Interviewer: The target is an endonuclease, an enzyme that cuts within nucleic acid chains, or possibly one domain of it. Its sequence is: MTRINVVPPSELHDKHLLAEYRELPRVFGASKKWHARGGRVRDLPKTYRLGKGHVLFFYDKLQFCFSRQMAIYKECKRRGFNVQYAPSHDLIGWAPNYLLGNYLPTRAALRINRQRIRERLATMKA

The starting binder is a nanobody, numbered sequentially rather than by an antibody scheme: QVQLVESGGGLVQPGGSLRLSCAASGFTISKYSHYWVRQAPGKGPEWLSHMDKKGTNKKYTDSVKGRFTISRDNAKNTLYLQMNSLKPDDTAVYYCVAEKKGKRTETYWGQGTQVTVSS

Predicted complex (target, then binder):
Amino acid sequence: MTRINVVPPSELHDKHLLAEYRELPRVFGASKKWHARGGRVRDLPKTYRLGKGHVLFFYDKLQFCFSRQMAIYKECKRRGFNVQYAPSHDLIGWAPNYLLGNYLPTRAALRINRQRIRERLATMKA
Amino acid sequence: QVQLVESGGGLVQPGGSLRLSCAASGFTISKYSHYWVRQAPGKGPEWLSHMDKKGTNKKYTDSVKGRFTISRDNAKNTLYLQMNSLKPDDTAVYYCVAEKKGKRTETYWGQGTQVTVSS
Repeated sequence: MTRINVVPPSELHDKHLLAEYRELPRVFGASKKWHARGGRVRDLPKTYRLGKGHVLFFYDKLQFCFSRQMAIYKECKRRGFNVQYAPSHDLIGWAPNYLLGNYLPTRAALRINRQRIRERLATMKA
Repeated sequence: QVQLVESGGGLVQPGGSLRLSCAASGFTISKYSHYWVRQAPGKGPEWLSHMDKKGTNKKYTDSVKGRFTISRDNAKNTLYLQMNSLKPDDTAVYYCVAEKKGKRTETYWGQGTQVTVSS
């Protein structure tokens, strides 16, 4: 399951950061397939959520996803991880501009994401 | 040594213009695609514009379309970003990026140049 966090990458534990590094780029291909099948922006989830619709929420926010991919890559390098695949503009070059939306995480989205991160960290230590 | 060096940043009033330069050394820019990214304080990096290696396909994000123009001069091995009608929201560090696909994508970033739009 692809997971996309909205907190700054610096808040992520190493395992969560590396997981997102691997999983986040899948959104670009998924959005491309959805668009090719006639997907409509009006049918996408309206708010950030966990579980059902989590990734679909981002299908028209590909600027945010690309910017986040860059931030995740930079944080991985800053921590000394040997990450091999730099972000590539080809991941979004196919997209019409109306799918290249940005996104500013809301207070609610940040709260949901931070709570999930805390839960996952507690499970790792238990 | 491979290097990208941005210049042309500075303080400008709203409505003003700046031209950013990005001088490449150690590689030939016409073999790469290019894009500009900016990062405002407390924000993530924002992709602004892309140009393919042929220099003919150019794309812009909606926030800068019609105001910014990406270009290059192959003889000078230099990429440019012409920025017109500048707004306070354009305040950021601006980075040029060169990208070449292969078995492993080659990506080079400049150090950035500060642009401040303030009245």

Where does it sit?

Designer: Its framework and CDR loops meet the target's helical Phe66 and Met70 and the stretch from Gln84 to Leu100. All structures and outcomes here are computed, not measured.

Interviewer: What does Ile29→Phe/His34→Phe/Thr105→Arg/Thr107→Val do to the nanobody? Of these, only Thr107 reaches the target, grazing Ala86 and Pro87.

Designer: Predicted binding is improved, and this becomes the current lead. Arg105 lies against the target's Tyr85 and Ser88 and hydrogen-bonds to the Ala86 backbone, while Val107 rests on Ala86. The binder's Tyr35 gains a bond to the Pro87 backbone. Better coverage of this loop may explain it, though neither phenylalanine, both away from the target, can be excluded.

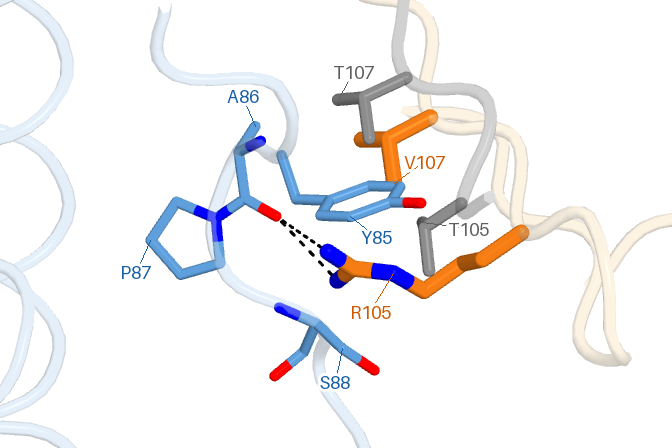
Thr105→Arg/Thr107→Val beside Tyr85, Ala86 and Ser88, with old side chains gray, new ones orange and target residues blue. Throughout, dashed lines are the polar contacts of just the one model drawn; some don't hold up in repeat predictions, and the text doesn't count them.

Interviewer: And Tyr35→Lys/Lys59→Arg? The tyrosine touches the target's Phe66, Pro87 and His89; the lysine bonds to its Ala95 backbone.

Designer: Predicted affinity falls sharply. Arg59 adds hydrogen bonds to Gly93 and Asn97, but Lys35 keeps only His89, and the binder's Arg105 loses Tyr85 and Ala86. A charged chain is probably a poor substitute for a ring beside Phe66.

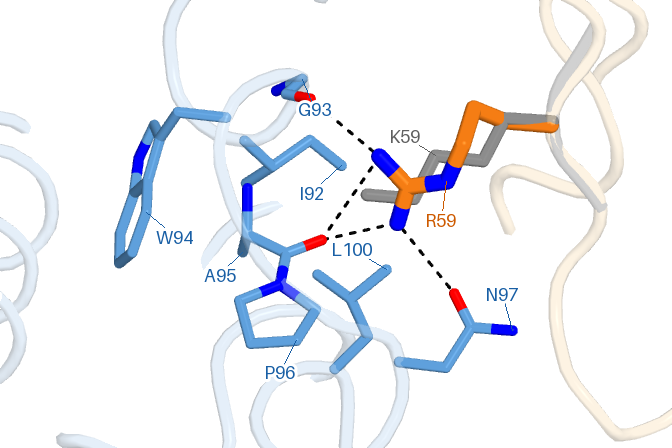
Lys59→Arg near the target's Gly93, Ala95 and Asn97.

Interviewer: In Lys101→Leu/Arg105→Ala, the old lysine forms a salt bridge with the target's Asp90, and the arginine covers Tyr85, Ala86 and Ser88. What happens?

Designer: Predicted binding is essentially unchanged, so the current lead stays. Leu101 still touches Asp90, Ala105 just brushes Ser88, and the binder's Arg104 picks up Tyr85. The salt bridge seems dispensable, unless that neighbor compensates.

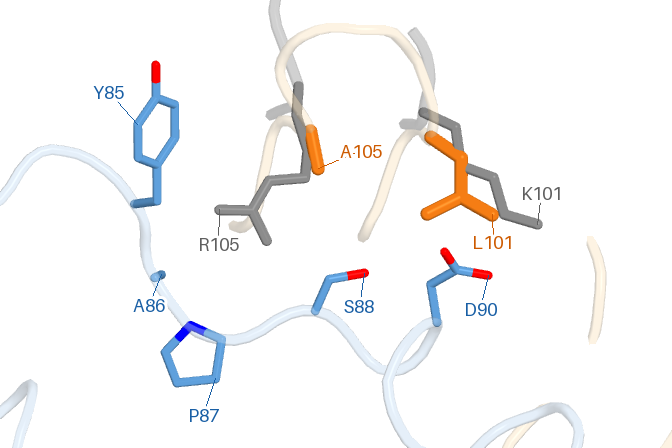
Lys101→Leu/Arg105→Ala with the target's Tyr85, Ser88 and Asp90.

Interviewer: What about His50→Tyr/Lys59→Val, at the CDR2 residues meeting the target's His89 and Ala95?

Designer: The pair is strongly disfavored by the calculation, and no reliable binding arrangement emerges. Valine cannot donate lysine's side-chain hydrogen bond, and tyrosine might crowd His89, but either explanation is conjecture.

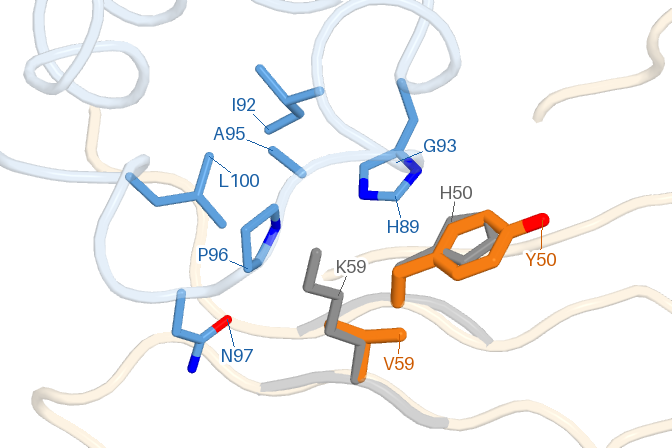
His50→Tyr/Lys59→Val laid onto the earlier pose, near the target's His89 and Ala95.

Interviewer: Consider Tyr35→Arg/Glu99→Val/Arg105→Ile. The binder's Glu99 hydrogen-bonds to Ser88 and the His89 backbone, while the other two contact Phe66 and the Tyr85 to His89 stretch.

Designer: This is predicted to destabilize the complex severely. The nanobody moves to the target's C-terminal end, with Arg35 bonding to the backbone of Leu121, Ala122 and Met124, and Val99 against Ala122. Presumably too little of the original grip survives.

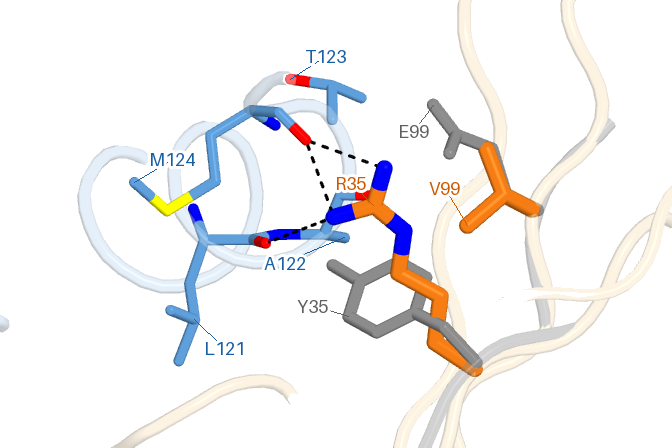
Tyr35→Arg/Glu99→Val near the target's Leu121 to Met124, with the old binder laid onto the new pose.

Interviewer: How does Tyr35→Gly/Arg105→His/Val107→Gln fare? Those residues touch the target's Phe66 and its Tyr85 to His89 stretch, with valine on Ala86.

Designer: It is computed to be highly unfavorable. His105 meets Ser88 and Gln107 bonds to the Pro87 backbone, but Gly35 holds nothing. Removing the ring likely leaves a gap beside Phe66 and His89.

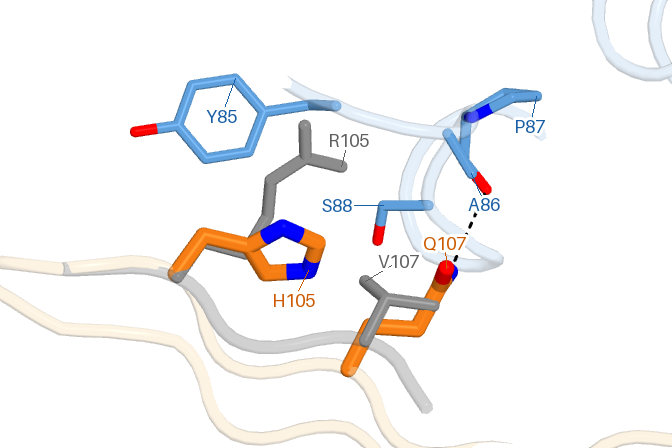
Arg105→His/Val107→Gln along the target's Tyr85 to Ser88.

Interviewer: Neither old residue in Lys53→Ala/Glu106→Arg has a lasting target contact. What is the result?

Designer: Predicted affinity rises, making this the current lead. The new residues make no lasting contact either, so contacts do not explain it. The binder's Arg105 now touches only Ser88.

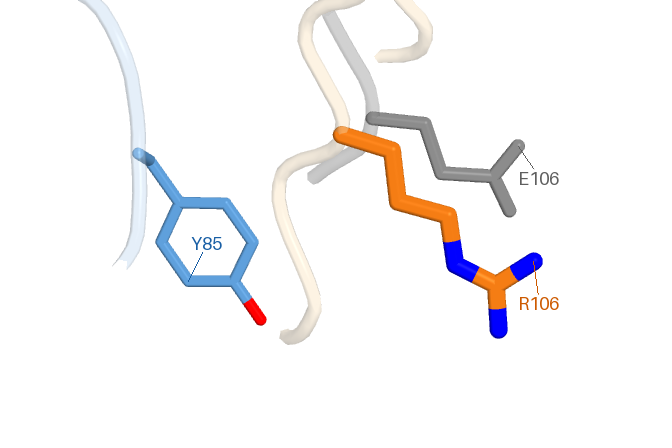
Glu106→Arg with the target's Tyr85.

Interviewer: Take His50→Tyr/Lys59→Asn/Glu99→Ser/Arg105→Asn, where the old residues engage the target's Ser88, His89 and Ala95.

Designer: Predicted binding is greatly reduced, and the nanobody cannot be placed with confidence. The shorter side chains at 59 and 99 may not reach their hydrogen-bond partners, but the causes cannot be separated.

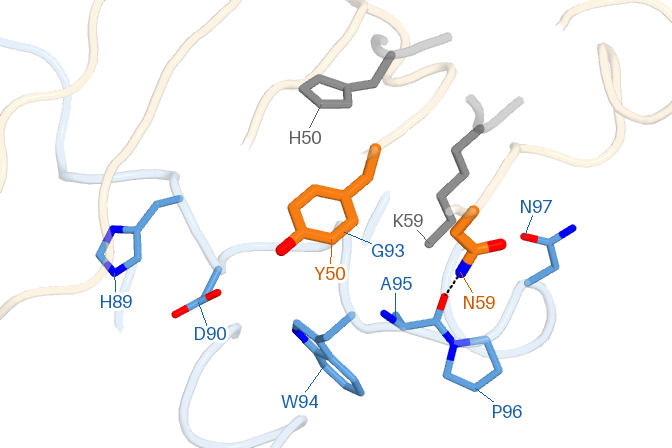
His50→Tyr/Lys59→Asn near the target's His89 and Ala95.

Interviewer: And Tyr35→Ser/Gly102→Ser/Lys103→Ser? Only the tyrosine contacts the target, at Phe66, Pro87 and His89.

Designer: The calculation disfavors this mutant. Ser35 hydrogen-bonds to His89, and the binder's Ser33 and His50 bond to Asp90. However, its Trp47 loses His89 and its Val37 trades Met70 for Phe66. New polar bonds apparently do not repay the disturbed packing.

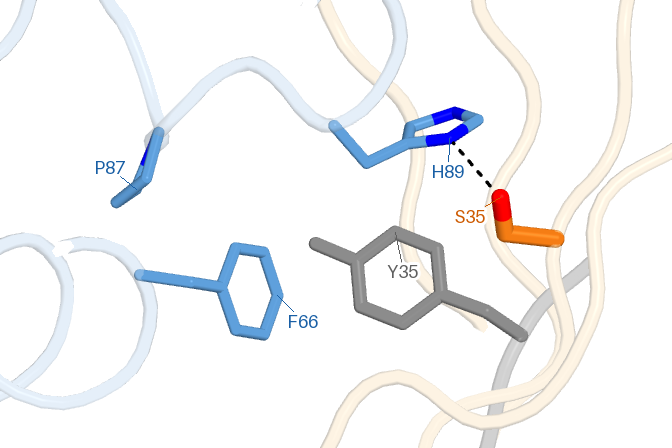
Tyr35→Ser beside the target's Phe66, Pro87 and His89.

Interviewer: What of Phe29→Val/Asn57→Asp/Arg105→Lys/Arg106→Glu? The only target contact among them is Arg105 with Ser88.

Designer: Predicted affinity drops steeply. Lys105 moves to Tyr85, and the binder's Tyr60 and Asp62 lose their hydrogen bonds to Asn97. Those losses could matter, as could the added negative charge, but no single replacement can be blamed.

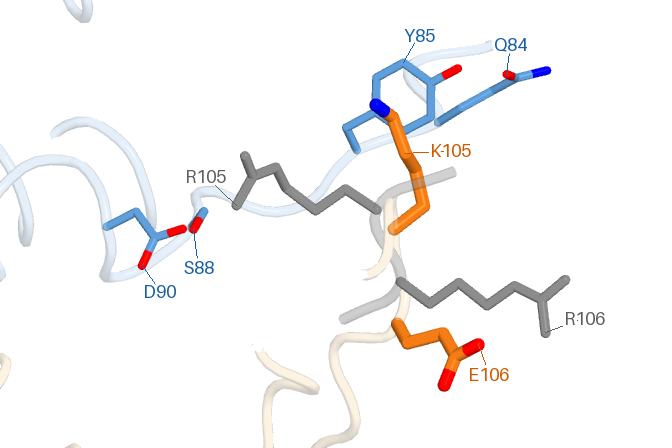
Arg105→Lys/Arg106→Glu near the target's Tyr85, Ser88 and Asp90.

Interviewer: Tyr35→Gly/Glu99→Asp/Lys101→Arg alters the ring by the target's Phe66, the acid bonded to Ser88 and His89, and the partner of Asp90. How does it do?

Designer: It is computed to be unfavorable. Arg101 keeps the salt bridge, but Gly35 only skims His89. Asp99 holds Ser88, loses the His89 backbone and sits against the like-charged Asp90. Both the missing ring and the shorter acid plausibly contribute.

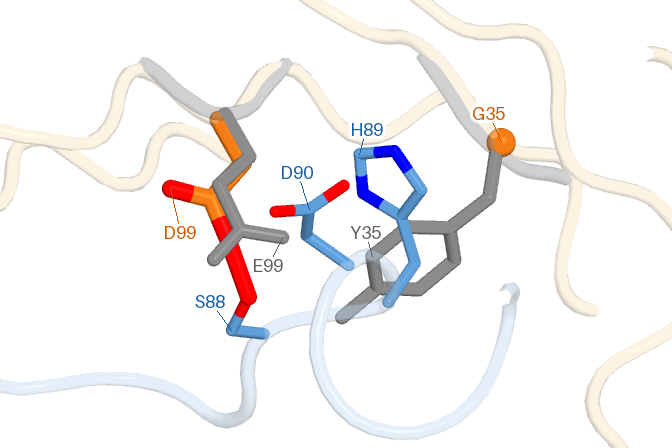
Glu99→Asp/Tyr35→Gly near the target's Ser88, His89 and Asp90, with the old binder laid onto the new pose.

Interviewer: What about Glu99→Ile/Lys101→Arg, at the residues facing the target's Ser88, His89 and Asp90?

Designer: The calculation disfavors it heavily and finds no dependable pose. Since Arg101 formed its salt bridge in the previous mutant, suspicion falls on isoleucine, whose side chain cannot hydrogen-bond.

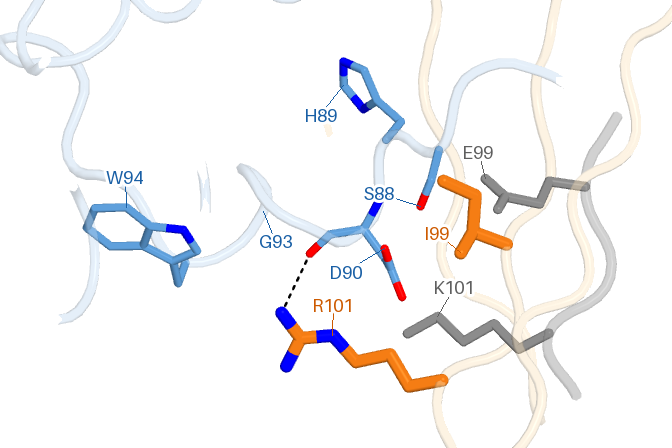
Glu99→Ile/Lys101→Arg by the target's Ser88, His89 and Asp90.

Interviewer: In Ala53→Lys/Arg105→Lys/Arg106→Glu/Val107→Thr, the old Arg105 touches the target's Ser88 and Val107 its Ala86. The others touch nothing consistently.

Designer: Predicted binding is reduced. Lys105 makes only glancing contact with Ser88, and Thr107 lets go of Ala86. This also reverses the earlier favorable pair at 53 and 106, so the cost need not come from those contacts.

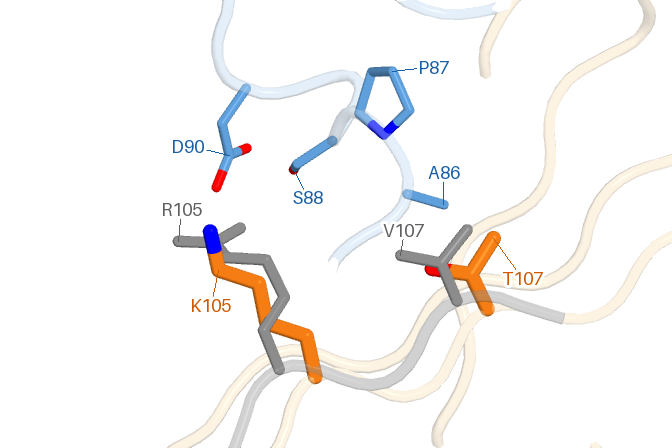
Arg105→Lys/Val107→Thr near the target's Ala86 and Ser88.

Interviewer: And Glu99→Gln/Lys101→Arg/Arg105→Glu/Val107→Ile, whose old residues line the target's Ala86, Ser88, His89 and Asp90?

Designer: These replacements are predicted to destabilize the complex. Gln99 preserves the glutamate's hydrogen bonds, Arg101 keeps the salt bridge, and Ile107 touches Ala86 and Ser88. Glu105 bonds to Ser88 but brings a negative charge near Asp90. That is a possible cause, though Glu99 is tolerated nearby.

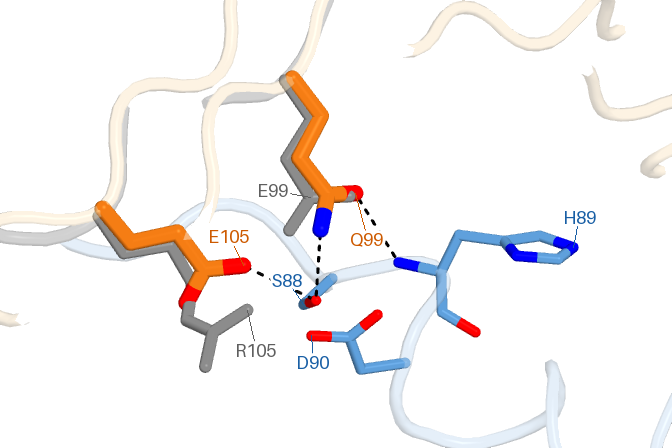
Glu99→Gln/Arg105→Glu beside the target's Ser88, His89 and Asp90.

Interviewer: How about Tyr35→Leu/His50→Gln/Lys59→Leu/Arg105→Asn? The old side chains meet the target's Phe66, Pro87, Ser88, His89 and Ala95.

Designer: Predicted affinity falls a long way, with no trustworthy placement. Losing both of these rings beside His89 along with lysine's hydrogen bond may be too much at once.

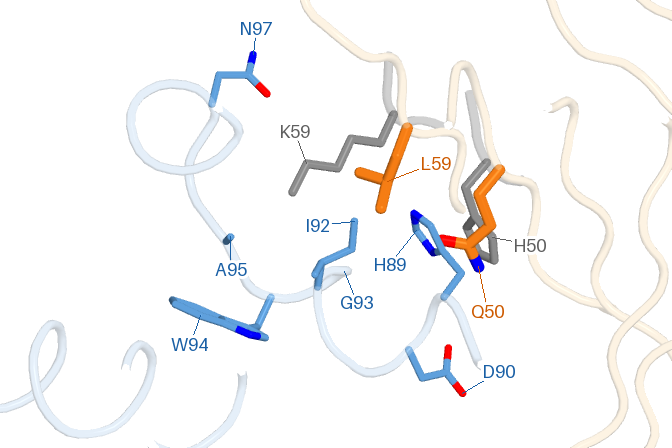
His50→Gln/Lys59→Leu near the target's His89 and Ala95.

Interviewer: With Tyr35→Ile/His50→Thr/Arg105→Lys, the old rings both touch the target's His89, the tyrosine also Phe66 and Pro87, and the arginine Ser88. What follows?

Designer: The mutant is disfavored by the calculation. Ile35 reaches Phe66 and Met70 but leaves His89, Thr50 meets His89 and Ile92, and Lys105 brushes Gln84. The binder's Trp47 loses its hydrogen bonds to Gln63 and His89. Hydrophobicity alone at 35 may be insufficient.

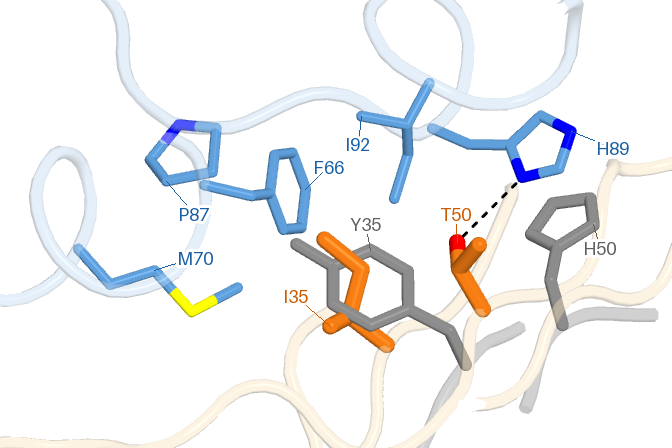
Tyr35→Ile/His50→Thr among the target's Phe66, Met70, His89 and Ile92.

Interviewer: And Tyr35→Trp/Asn57→Ser/Gly102→Ser? Again, only the tyrosine contacts the target, at Phe66, Pro87 and His89.

Designer: This is predicted to stabilize the complex and becomes the current lead. Trp35 gives up the Pro87 hydrogen bond but spans Phe66, Met70 and His89. Its broader ring probably fills that surface better, although the serines, which make no stable contact, could contribute.

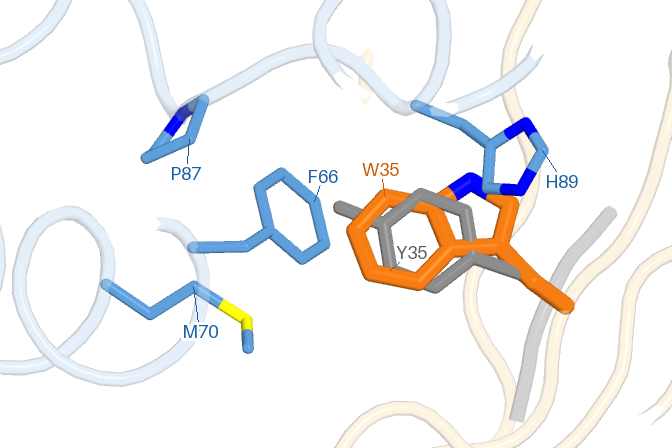
Tyr35→Trp with the target's Phe66, Met70, Pro87 and His89.

Interviewer: Which design is best overall?

Designer: That one, with a confidently predicted interface and predicted binding greatly improved over the start. It carries Ile29→Phe/His34→Phe/Tyr35→Trp/Lys53→Ala/Asn57→Ser/Gly102→Ser/Thr105→Arg/Glu106→Arg/Thr107→Val.

Its sequence is: QVQLVESGGGLVQPGGSLRLSCAASGFTFSKYSFWWVRQAPGKGPEWLSHMDAKGTSKKYTDSVKGRFTISRDNAKNTLYLQMNSLKPDDTAVYYCVAEKKSKRRRVYWGQGTQVTVSS

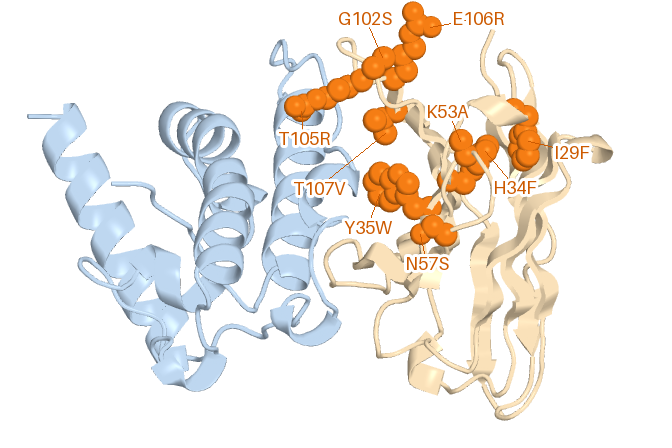
The whole final complex, with the target pale blue, the binder pale orange and side chains that differ from the start as orange spheres.

Interviewer: So what does this target want from a binder?

Designer: The predictions favor a large aromatic residue at binder position 35, against the target's Phe66, Met70 and His89. Around it, the unchanged framework supplies hydrophobic packing: Val37, Pro45 and Trp109 on Met70, and Trp47 on Phe66, His89, Ile92 and Leu100. Tyr60 and Asp62 hydrogen-bond to the target's Asn97.

They also favor keeping the binder's His50 beside His89, Lys59 reaching the Ala95 backbone, Glu99 bonding to Ser88 and His89, and a small hydrophobic residue at 107 on Ala86. Lys101 and Arg105 look more negotiable, while Ala53 with Arg106 is favored for reasons the contacts leave unexplained.

The calculations argue against small, aliphatic or charged residues at 35, hydrophobic ones at 99, replacing Lys59, and returning to glutamate at 106. Because replacements always come in groups, each of these preferences remains an inference.